# Editing a nanobody against a YbaB/EbfC family protein

The target is a YbaB/EbfC family nucleoid-associated protein from unclassified Elusimicrobiota, and the binder is a 119-residue nanobody.

Target sequence: MFDKMKDMLELKKKAEQLKKELDGLKFASEDSLVKTEVNASLEVLAVEIKGDLDSLDKNKVQESIKENINKAFRNAQLEAAKRAMGMGF

Starting nanobody: QVQLQESGGGLVQAGGSLRLSCAASERTISNDAVGWYRQAPGKEREFVATIIASGDSLYADSVKGRFTISRDNAKNTVYLQMNSLKPEDTAVYYCAALNLRTGPYIMYWGQGTQVTVSS

Co-folded model of the target and the binder:
């Protein structure tokens, strides 16, 4: 009984520690149209559109946002795995 | 909840090869980060390799170029191909799975498989 309760508390502490670390890890991806930023806990933190919106192709900007967010998330997930799996969480 | 079962360990001479398997049940692990760890007698457990959902992989420096991690999602299984084995690779090898896309960020472990490399 006590050993199971200690094990559960340790798992919760490790999970909370990992969550805090992932929240603080930021990743960006950028091209000529946009810059995006995410964290390792999979939040989009910022999307910046470069230049004058009136002069931009709407469809190209939308695709660029999508591609750059996904690229930043891929990098974030790789670093999250390095941290979590490398530390033995 | 996931259950992980390692297999493929054994005794092999130095320079030889082994392929370890980590089969998952109770849920799919295709979206998990799945890794291999090892622990030799009298030493701390150490990271060996991990693969994430995209197929990207990370390796400890001590195994780069000799070990390859791979994933077969149809079989819900992750593999560790170990080539050019050395006596210092002797250890119990554990697989572990962690879903980094959703909480609660709990790592699940297999029970381990023994690898022994003789000179």
């Amino acid at each position: 009984m006590f050993d199971k309760m200690k094990d559960m508390l340790e798992l919760k502490k490790k999970a909370e520690q990992l969550k805090k670390e992932l929240d603080g890890l930021k990743f960006a991806s950028e091209d000529s149209l946009v810059k995006t930023e995410v964290n390792a806990s999979l939040e989009v933190l910022a999307v910046e559109i470069k230049g004058d919106l009136d002069s931009l192709d709407k469809n190209k900007v939308q695709e660029s946002i999508k591609e750059n967010i996904n690229k930043a998330f891929r990098n974030a997930q790789l670093e999250a795995a390095k941290r979590a799996m490398g530390m033995g969480f | 909840q996931v259950q992980l079962q390692e297999s493929g360990g054994g005794l092999v001479q130095a320079g030889g090869s082994l392929r370890l398997s980590c089969a998952a049940s109770e849920r799919t692990i295709s979206n998990d980060a799945v890794g291999w760890y090892r622990q030799a007698p009298g030493k701390e457990r150490e990271f060996v390799a991990t693969i994430i959902a995209s197929g990207d992989s990370l390796y400890a420096d001590s195994v780069k170029g000799r070990f390859t991690i791979s994933r077969d999602n149809a079989k819900n299984t992750v593999y560790l191909q170990m080539n050019s084995l050395k006596p210092e690779d002797t250890a119990v090898y554990y697989c572990a799975a962690l879903n980094l896309r959703t909480g609660p960020y709990i790592m699940y472990w297999g029970q381990g498989t023994q690898v022994t490399v003789s000179s």

The site is mostly helical, taking in the target's Leu11, Ala15 and Leu18 and a stretch from Arg74 to Gly86, plus loop residues Ser41, Leu42 and Phe89. Every structure and binding outcome here comes from computation rather than experiment.

Each variant is built on, and compared with, the best design so far, called the incumbent. Numbering is sequential along each chain, not an antibody scheme, and all edits are to the nanobody.

## Leucine in place of Ile52, lysine in place of Leu100

Computed binding drops sharply. In the starting design, Ile52 in CDR2 rests against target Gln77 and Leu78, while Leu100 in CDR3 covers target Ala80 and Ala81. Burying a charge against two alanines is plausibly costly, but the variant has no reliable docked structure, and either edit could be responsible.

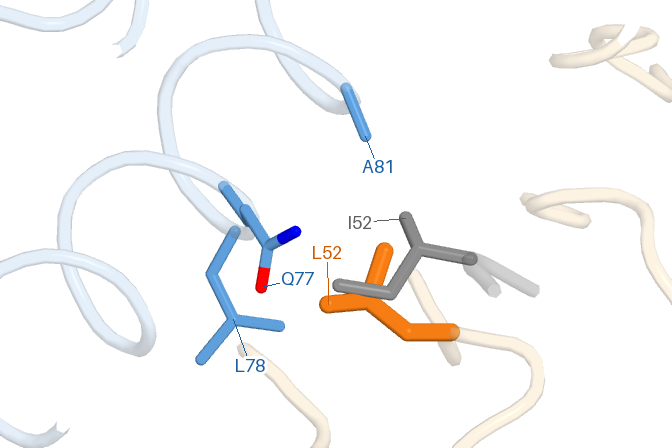
Leucine in place of Ile52 near target Gln77, Leu78 and Ala81, with the old side chain gray, the new orange and the target's residues blue. In every panel, a dashed line is a polar contact in that particular model; the text follows the consensus of the predictions, so the two can differ.

## Glycine in place of Ile52, isoleucine in place of Leu58

This pair also ranks far worse, and its placement on the target is uncertain. Both original CDR2 residues touch target Leu78, and Leu58 also reaches target Lys82. Deleting one side chain while moving the other's branch point may undo that shared packing.

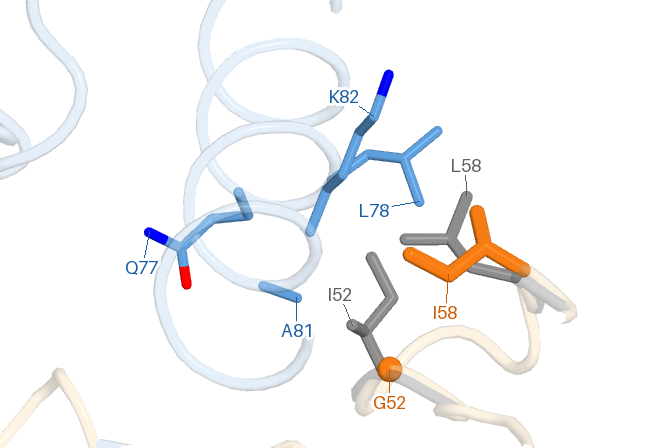
Gly52 and Ile58 overlaid on the incumbent's pose, near target Gln77, Leu78, Ala81 and Lys82.

## Threonine in place of Ser57, valine in place of Leu98

Together these edits are predicted to be beneficial, and both carry forward. Position 57 in CDR2 makes no persistent contact before or after. In CDR3, Leu98 lies against target Met85, whereas the shorter valine only grazes that residue and target Ala84.

Elsewhere, the nanobody's Phe47 and Leu58 pick up target Met87 and its Leu100 gains target Ala84, while its Ala33 leaves target Met85 and Phe47 leaves target Gly86. A smaller residue at 98 may let the surfaces settle differently, though neither edit is isolated.

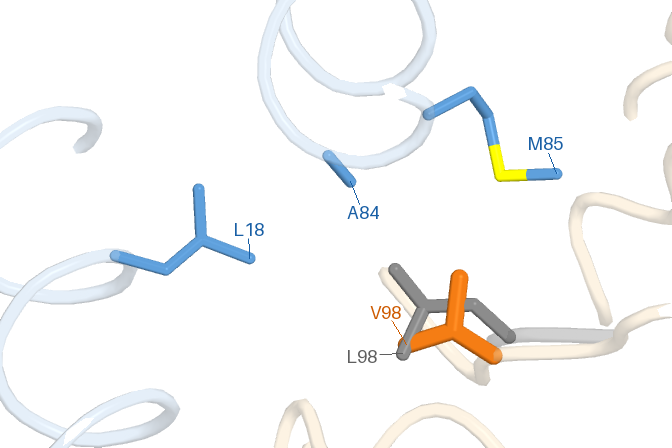
Valine in place of Leu98, with target Leu18, Ala84 and Met85.

## Valine in place of Ile52, asparagine of Ser54, leucine of Arg101, proline of Met107

The variant is expected to be a much weaker binder. Besides shortening Ile52, it alters Ser54, which brushes target Gln77, and CDR3's Arg101 and Met107, which meet target Leu42 and Met85 respectively. No dependable complex emerges, so the cause stays unresolved.

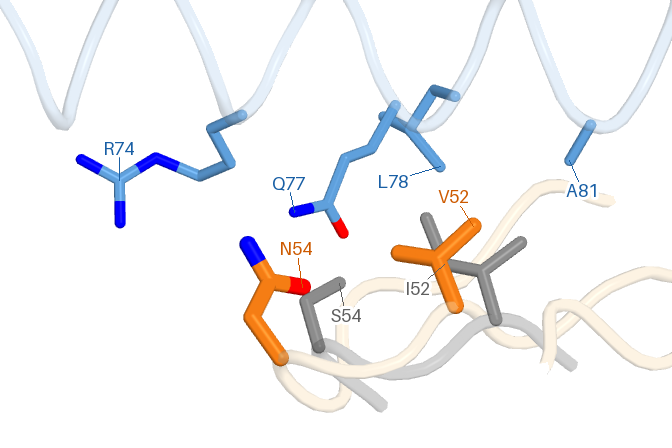
Val52 and Asn54 replacing isoleucine and serine, near target Arg74, Gln77, Leu78 and Ala81.

## Serine in place of Thr28, proline in place of Met107

Computed binding goes down. Position 28 in CDR1 has no stable contact either way, while proline turns Met107's packing against target Met85 into a light touch. The nanobody shifts and loses contacts with target Met87, and its framework Tyr37 trades a hydrogen bond to the target backbone at Met85 for bonds at Lys82 and Gly86. Thinner packing may explain the loss in this setting.

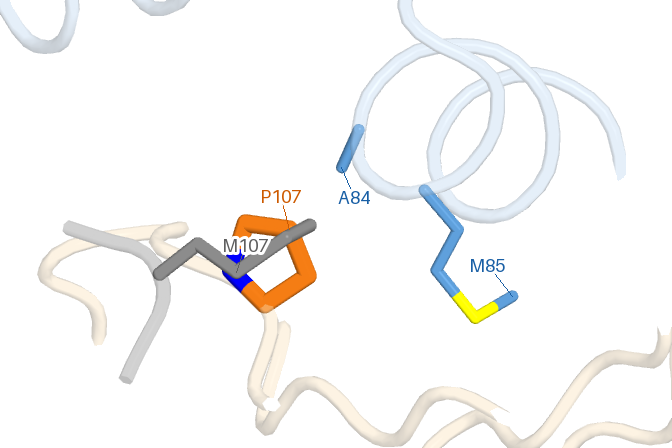
Proline in place of Met107, beside target Ala84 and Met85.

## Serine in place of Thr28, glutamate of Leu58, arginine of Gly103, proline of Met107

This combination ranks better and becomes the incumbent. Glu58 lies along target Leu78 and Lys82 and forms a salt bridge with the lysine, which leucine cannot do. Arg103 in CDR3 hydrogen-bonds to the backbone of target Ser41, where glycine had no lasting contact. In the shifted pose, Pro107 sits against target Ala84 and Met85, and the nanobody's Ile52 and Asp56 gain packing with target Arg74.

Ser28 and Pro107 ranked worse as a pair, so the rescue appears to come from Glu58, Arg103 or both.

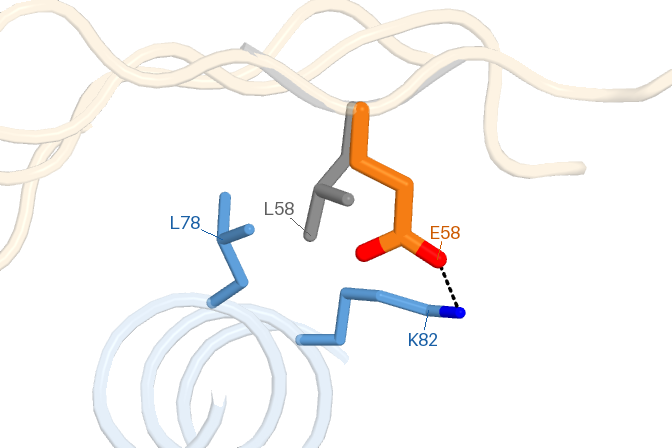
Glutamate in place of Leu58 near target Leu78 and Lys82, with the old binder overlaid on the new pose.

## Methionine in place of Glu58

The edit is predicted to be neutral, so Glu58 stays. Methionine gives up the salt bridge but still spans target Leu78 and Lys82, and the nanobody's Tyr37 gains a hydrogen bond to the backbone of target Gly86. A flexible chain reaching both residues may matter more than its charge.

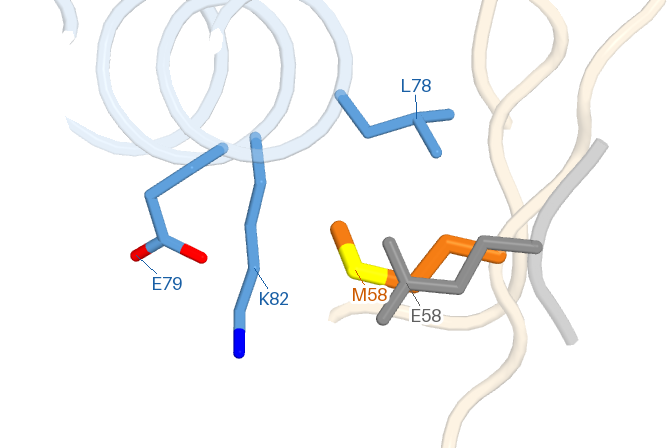
Methionine in place of Glu58, with target Leu78, Glu79 and Lys82.

## Tryptophan in place of Gly35, glutamine of Thr50, tyrosine of Ile52, phenylalanine of Tyr105

These edits are predicted to weaken binding greatly. In the incumbent, Gly35 skims target Met85, Thr50 and Ile52 share target Leu78, and CDR3's Tyr105 contacts target Leu18, Leu22 and Ala84. Three edits add bulk facing one helix, so crowding is plausible, but there is no trustworthy pose to check.

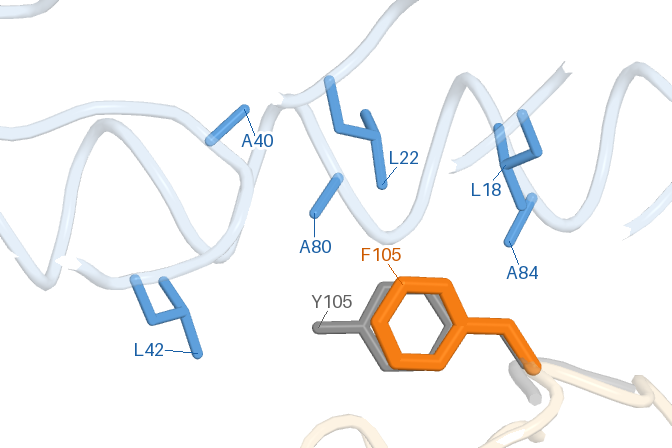
Phenylalanine in place of Tyr105, overlaid on the incumbent's pose near target Leu18, Leu22 and Ala84.

## Tryptophan in place of Glu58, leucine in place of Arg103

The result ranks far worse. Tryptophan keeps target Leu78 but loses both packing and the salt bridge with target Lys82, which framework Phe47 also stops touching. Leu103 meets target Lys19, and the hydrogen bond to target Ser41 disappears. Either set of losses could contribute.

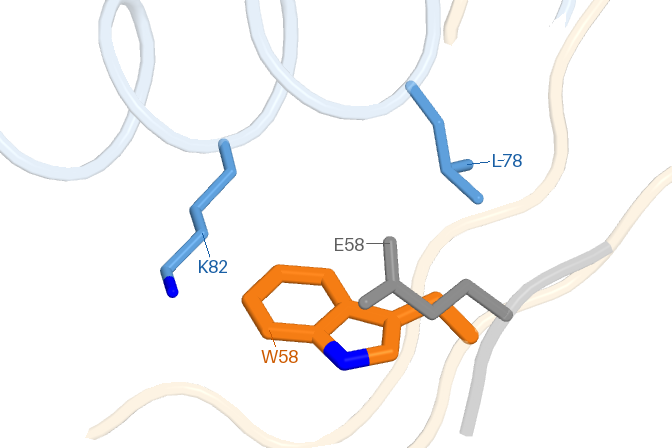
Tryptophan in place of Glu58, beside target Leu78 and Lys82.

## Leucine in place of Thr50, glutamine of Asp56, tryptophan of Leu100, asparagine of Tyr105

Computed binding falls steeply. Leu50 adds contacts with target Ala81 and Met85, and Trp100 reaches target Leu22. However, Gln56 exchanges the salt bridge to target Arg74 for hydrogen bonds to target Arg74 and Asn75, Asn105 hardly reaches the target, and Arg103 loses its hydrogen bond. The new contacts apparently fail to compensate, though no single edit can be blamed.

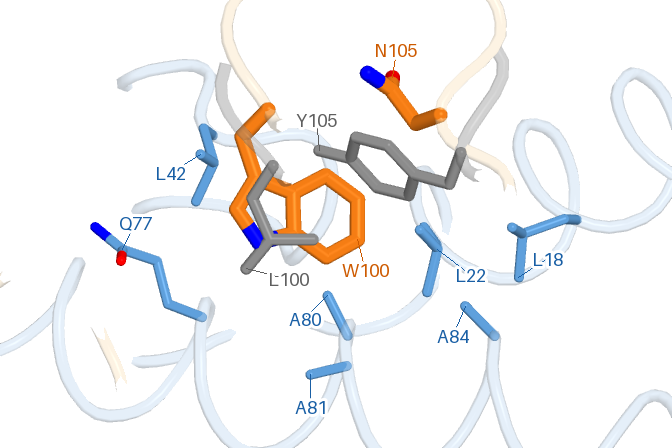
Trp100 and Asn105 replacing leucine and tyrosine, near target Leu18, Leu22, Ala80, Ala81 and Ala84.

## Leucine in place of Asp56

This single edit is predicted to be deleterious. From CDR2, leucine still touches target Arg74 and adds target Leu78, but it cannot pair with the arginine's charge. The lost salt bridge is probably worth more than the added nonpolar contact.

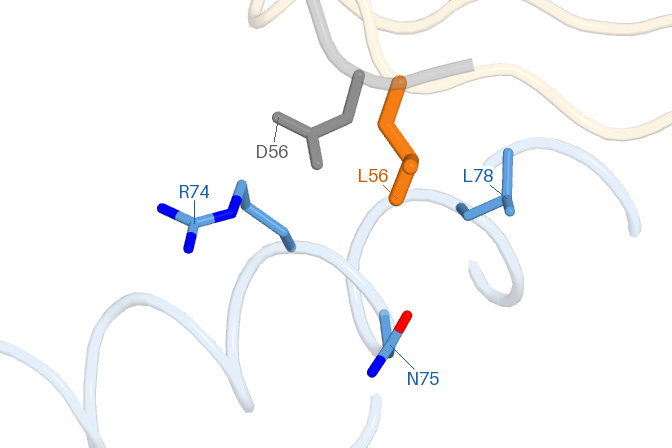
Leucine in place of Asp56, with target Arg74, Asn75 and Leu78.

## Leucine in place of Thr57, tyrosine in place of Glu58

A much weaker binder is expected. Leu57 loses threonine's faint contact with target Leu78. Tyr58 keeps that leucine, but both it and the nanobody's Phe47 lose target Lys82. The resemblance to the Trp58 variant suggests that a ring fits poorly here.

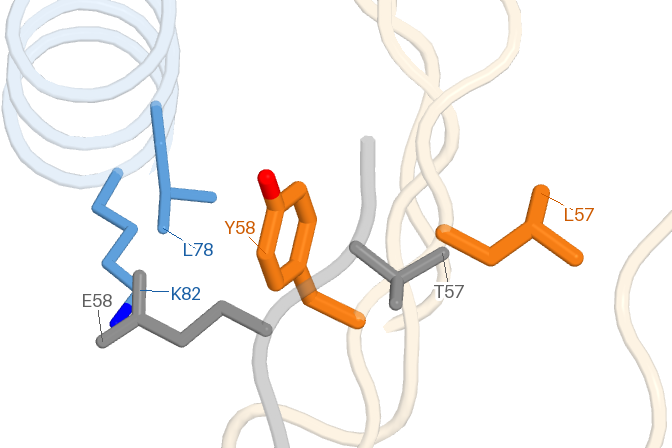
Leu57 and Tyr58 replacing threonine and glutamate, near target Leu78 and Lys82.

## Aspartate in place of Leu100

The edit is predicted to be strongly deleterious. Leucine covers target Gln77, Ala80 and Ala81, whereas aspartate only brushes the glutamine. The nanobody's Arg103 also loses its bond to target Ser41. Alanine methyl groups offer a carboxylate nothing in return for shedding water, so this patch likely needs a hydrophobic partner.

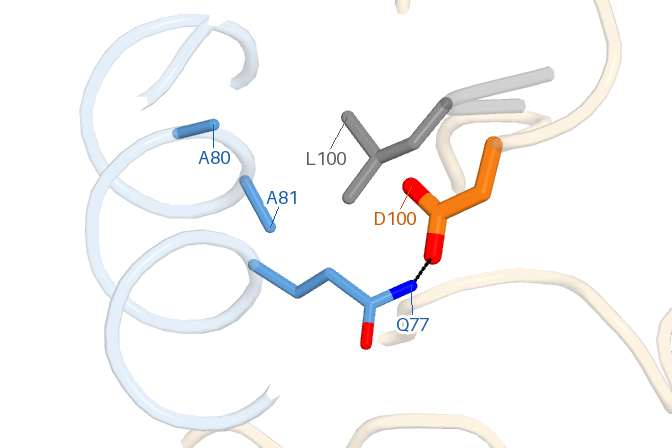
Aspartate in place of Leu100, facing target Gln77, Ala80 and Ala81.

## Leucine in place of Val98, valine in place of Pro107

Computed binding is about unchanged, and neither edit is kept. Leu98 touches target Ala81 and Ala84 more lightly than valine does. Val107 retains target Ala84 and Met85 and adds target Phe89, while the nanobody's Pro104 and Tyr105 lose contacts. Gains and losses may simply cancel.

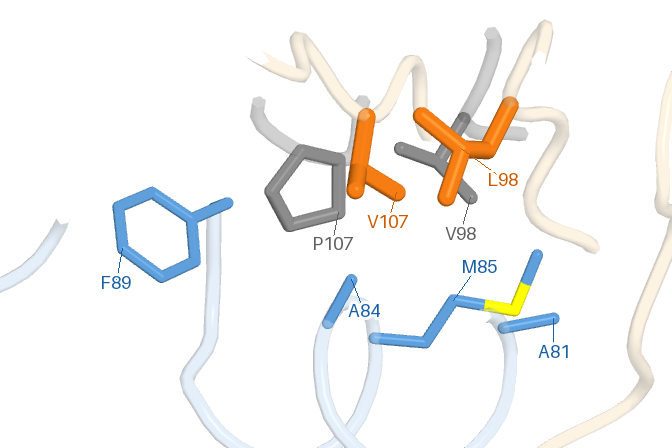
Leu98 and Val107 replacing valine and proline, near target Ala81, Ala84, Met85 and Phe89.

## Tyrosine in place of Glu58

On its own, tyrosine ranks far worse. This time it touches target Lys82, without a salt bridge, and loses target Leu78. Since methionine gets by without the charge, shape is the likelier problem: each aromatic variant at 58 contacts only one of these two target residues.

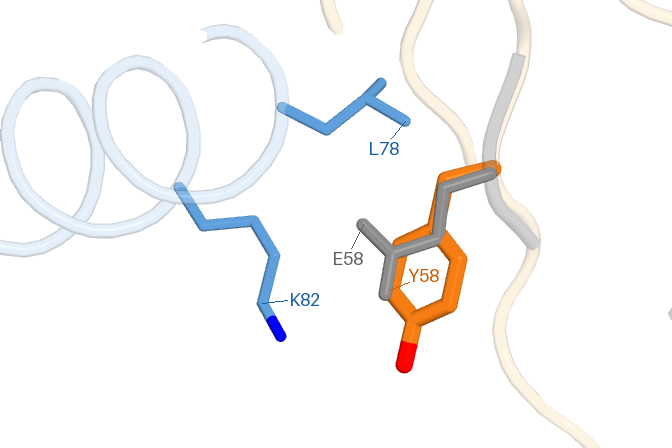
Tyrosine in place of Glu58, beside target Leu78 and Lys82.

## Histidine in place of Ile52

Histidine is predicted to weaken binding severely. It keeps isoleucine's contacts with target Arg74, Gln77 and Leu78 and even hydrogen-bonds to the glutamine, so its own contacts do not explain the drop. The nanobody's Asp56, Val98 and Leu100 each lose some packing, hinting that the polar ring disturbs the wider fit.

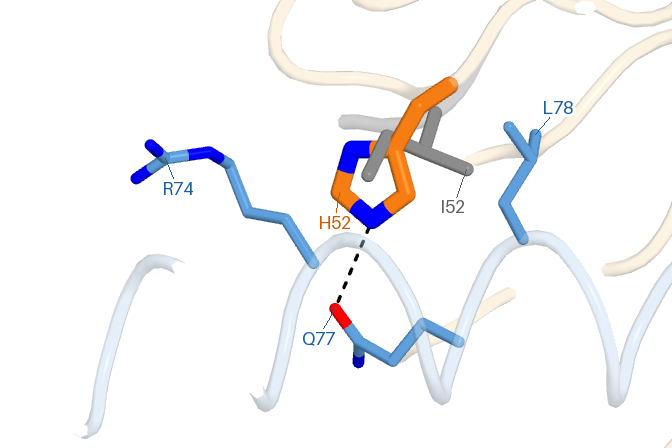
Histidine in place of Ile52, against target Arg74, Gln77 and Leu78.

## Valine in place of Tyr105

Computed binding goes up, making this the incumbent. Valine keeps target Leu18 but gives up target Leu22 and Ala84. The nanobody's Arg101 gains target Leu42, while its Val98 loses target Ala81 and Ala84. The contacts offer no clear explanation, though a compact hydrophobic residue may let CDR3 sit more comfortably.

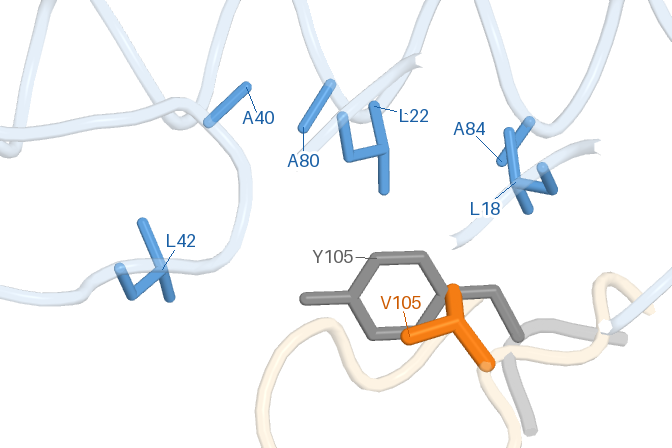
Valine in place of Tyr105, near target Leu18, Leu22, Leu42 and Ala84.

## The resulting design and what the target wants

The Val105 variant is the overall best. It also carries Ser28, Thr57, Glu58, Val98, Arg103 and Pro107, ranks far better than the start, and has a confidently predicted interface.

Final sequence: QVQLQESGGGLVQAGGSLRLSCAASERSISNDAVGWYRQAPGKEREFVATIIASGDTEYADSVKGRFTISRDNAKNTVYLQMNSLKPEDTAVYYCAAVNLRTRPVIPYWGQGTQVTVSS

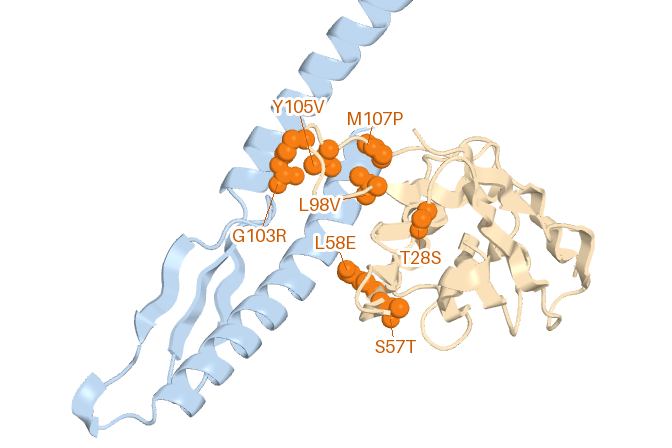
The whole final complex, with the target pale blue, the nanobody pale orange and side chains that differ from the start as orange spheres.

The predictions favor aliphatic side chains against the target helix from Gln77 to Ala81, supplied by the nanobody's Ile52 and Leu100. Beside them, they favor an acid at 56 to pair with target Arg74, and a flexible chain at 58, glutamate or methionine, against target Lys82.

In CDR3, they prefer valine to tyrosine at 105, facing target Leu18. Arg103's bond to target Ser41 and Pro107's packing with target Ala84 and Phe89 extend the interface, although neither edit is tested alone. Framework Tyr37 and Trp109 cover target Met85.

The clearest things to avoid, according to the single-edit predictions, are histidine at 52, leucine at 56, tyrosine at 58 and aspartate at 100.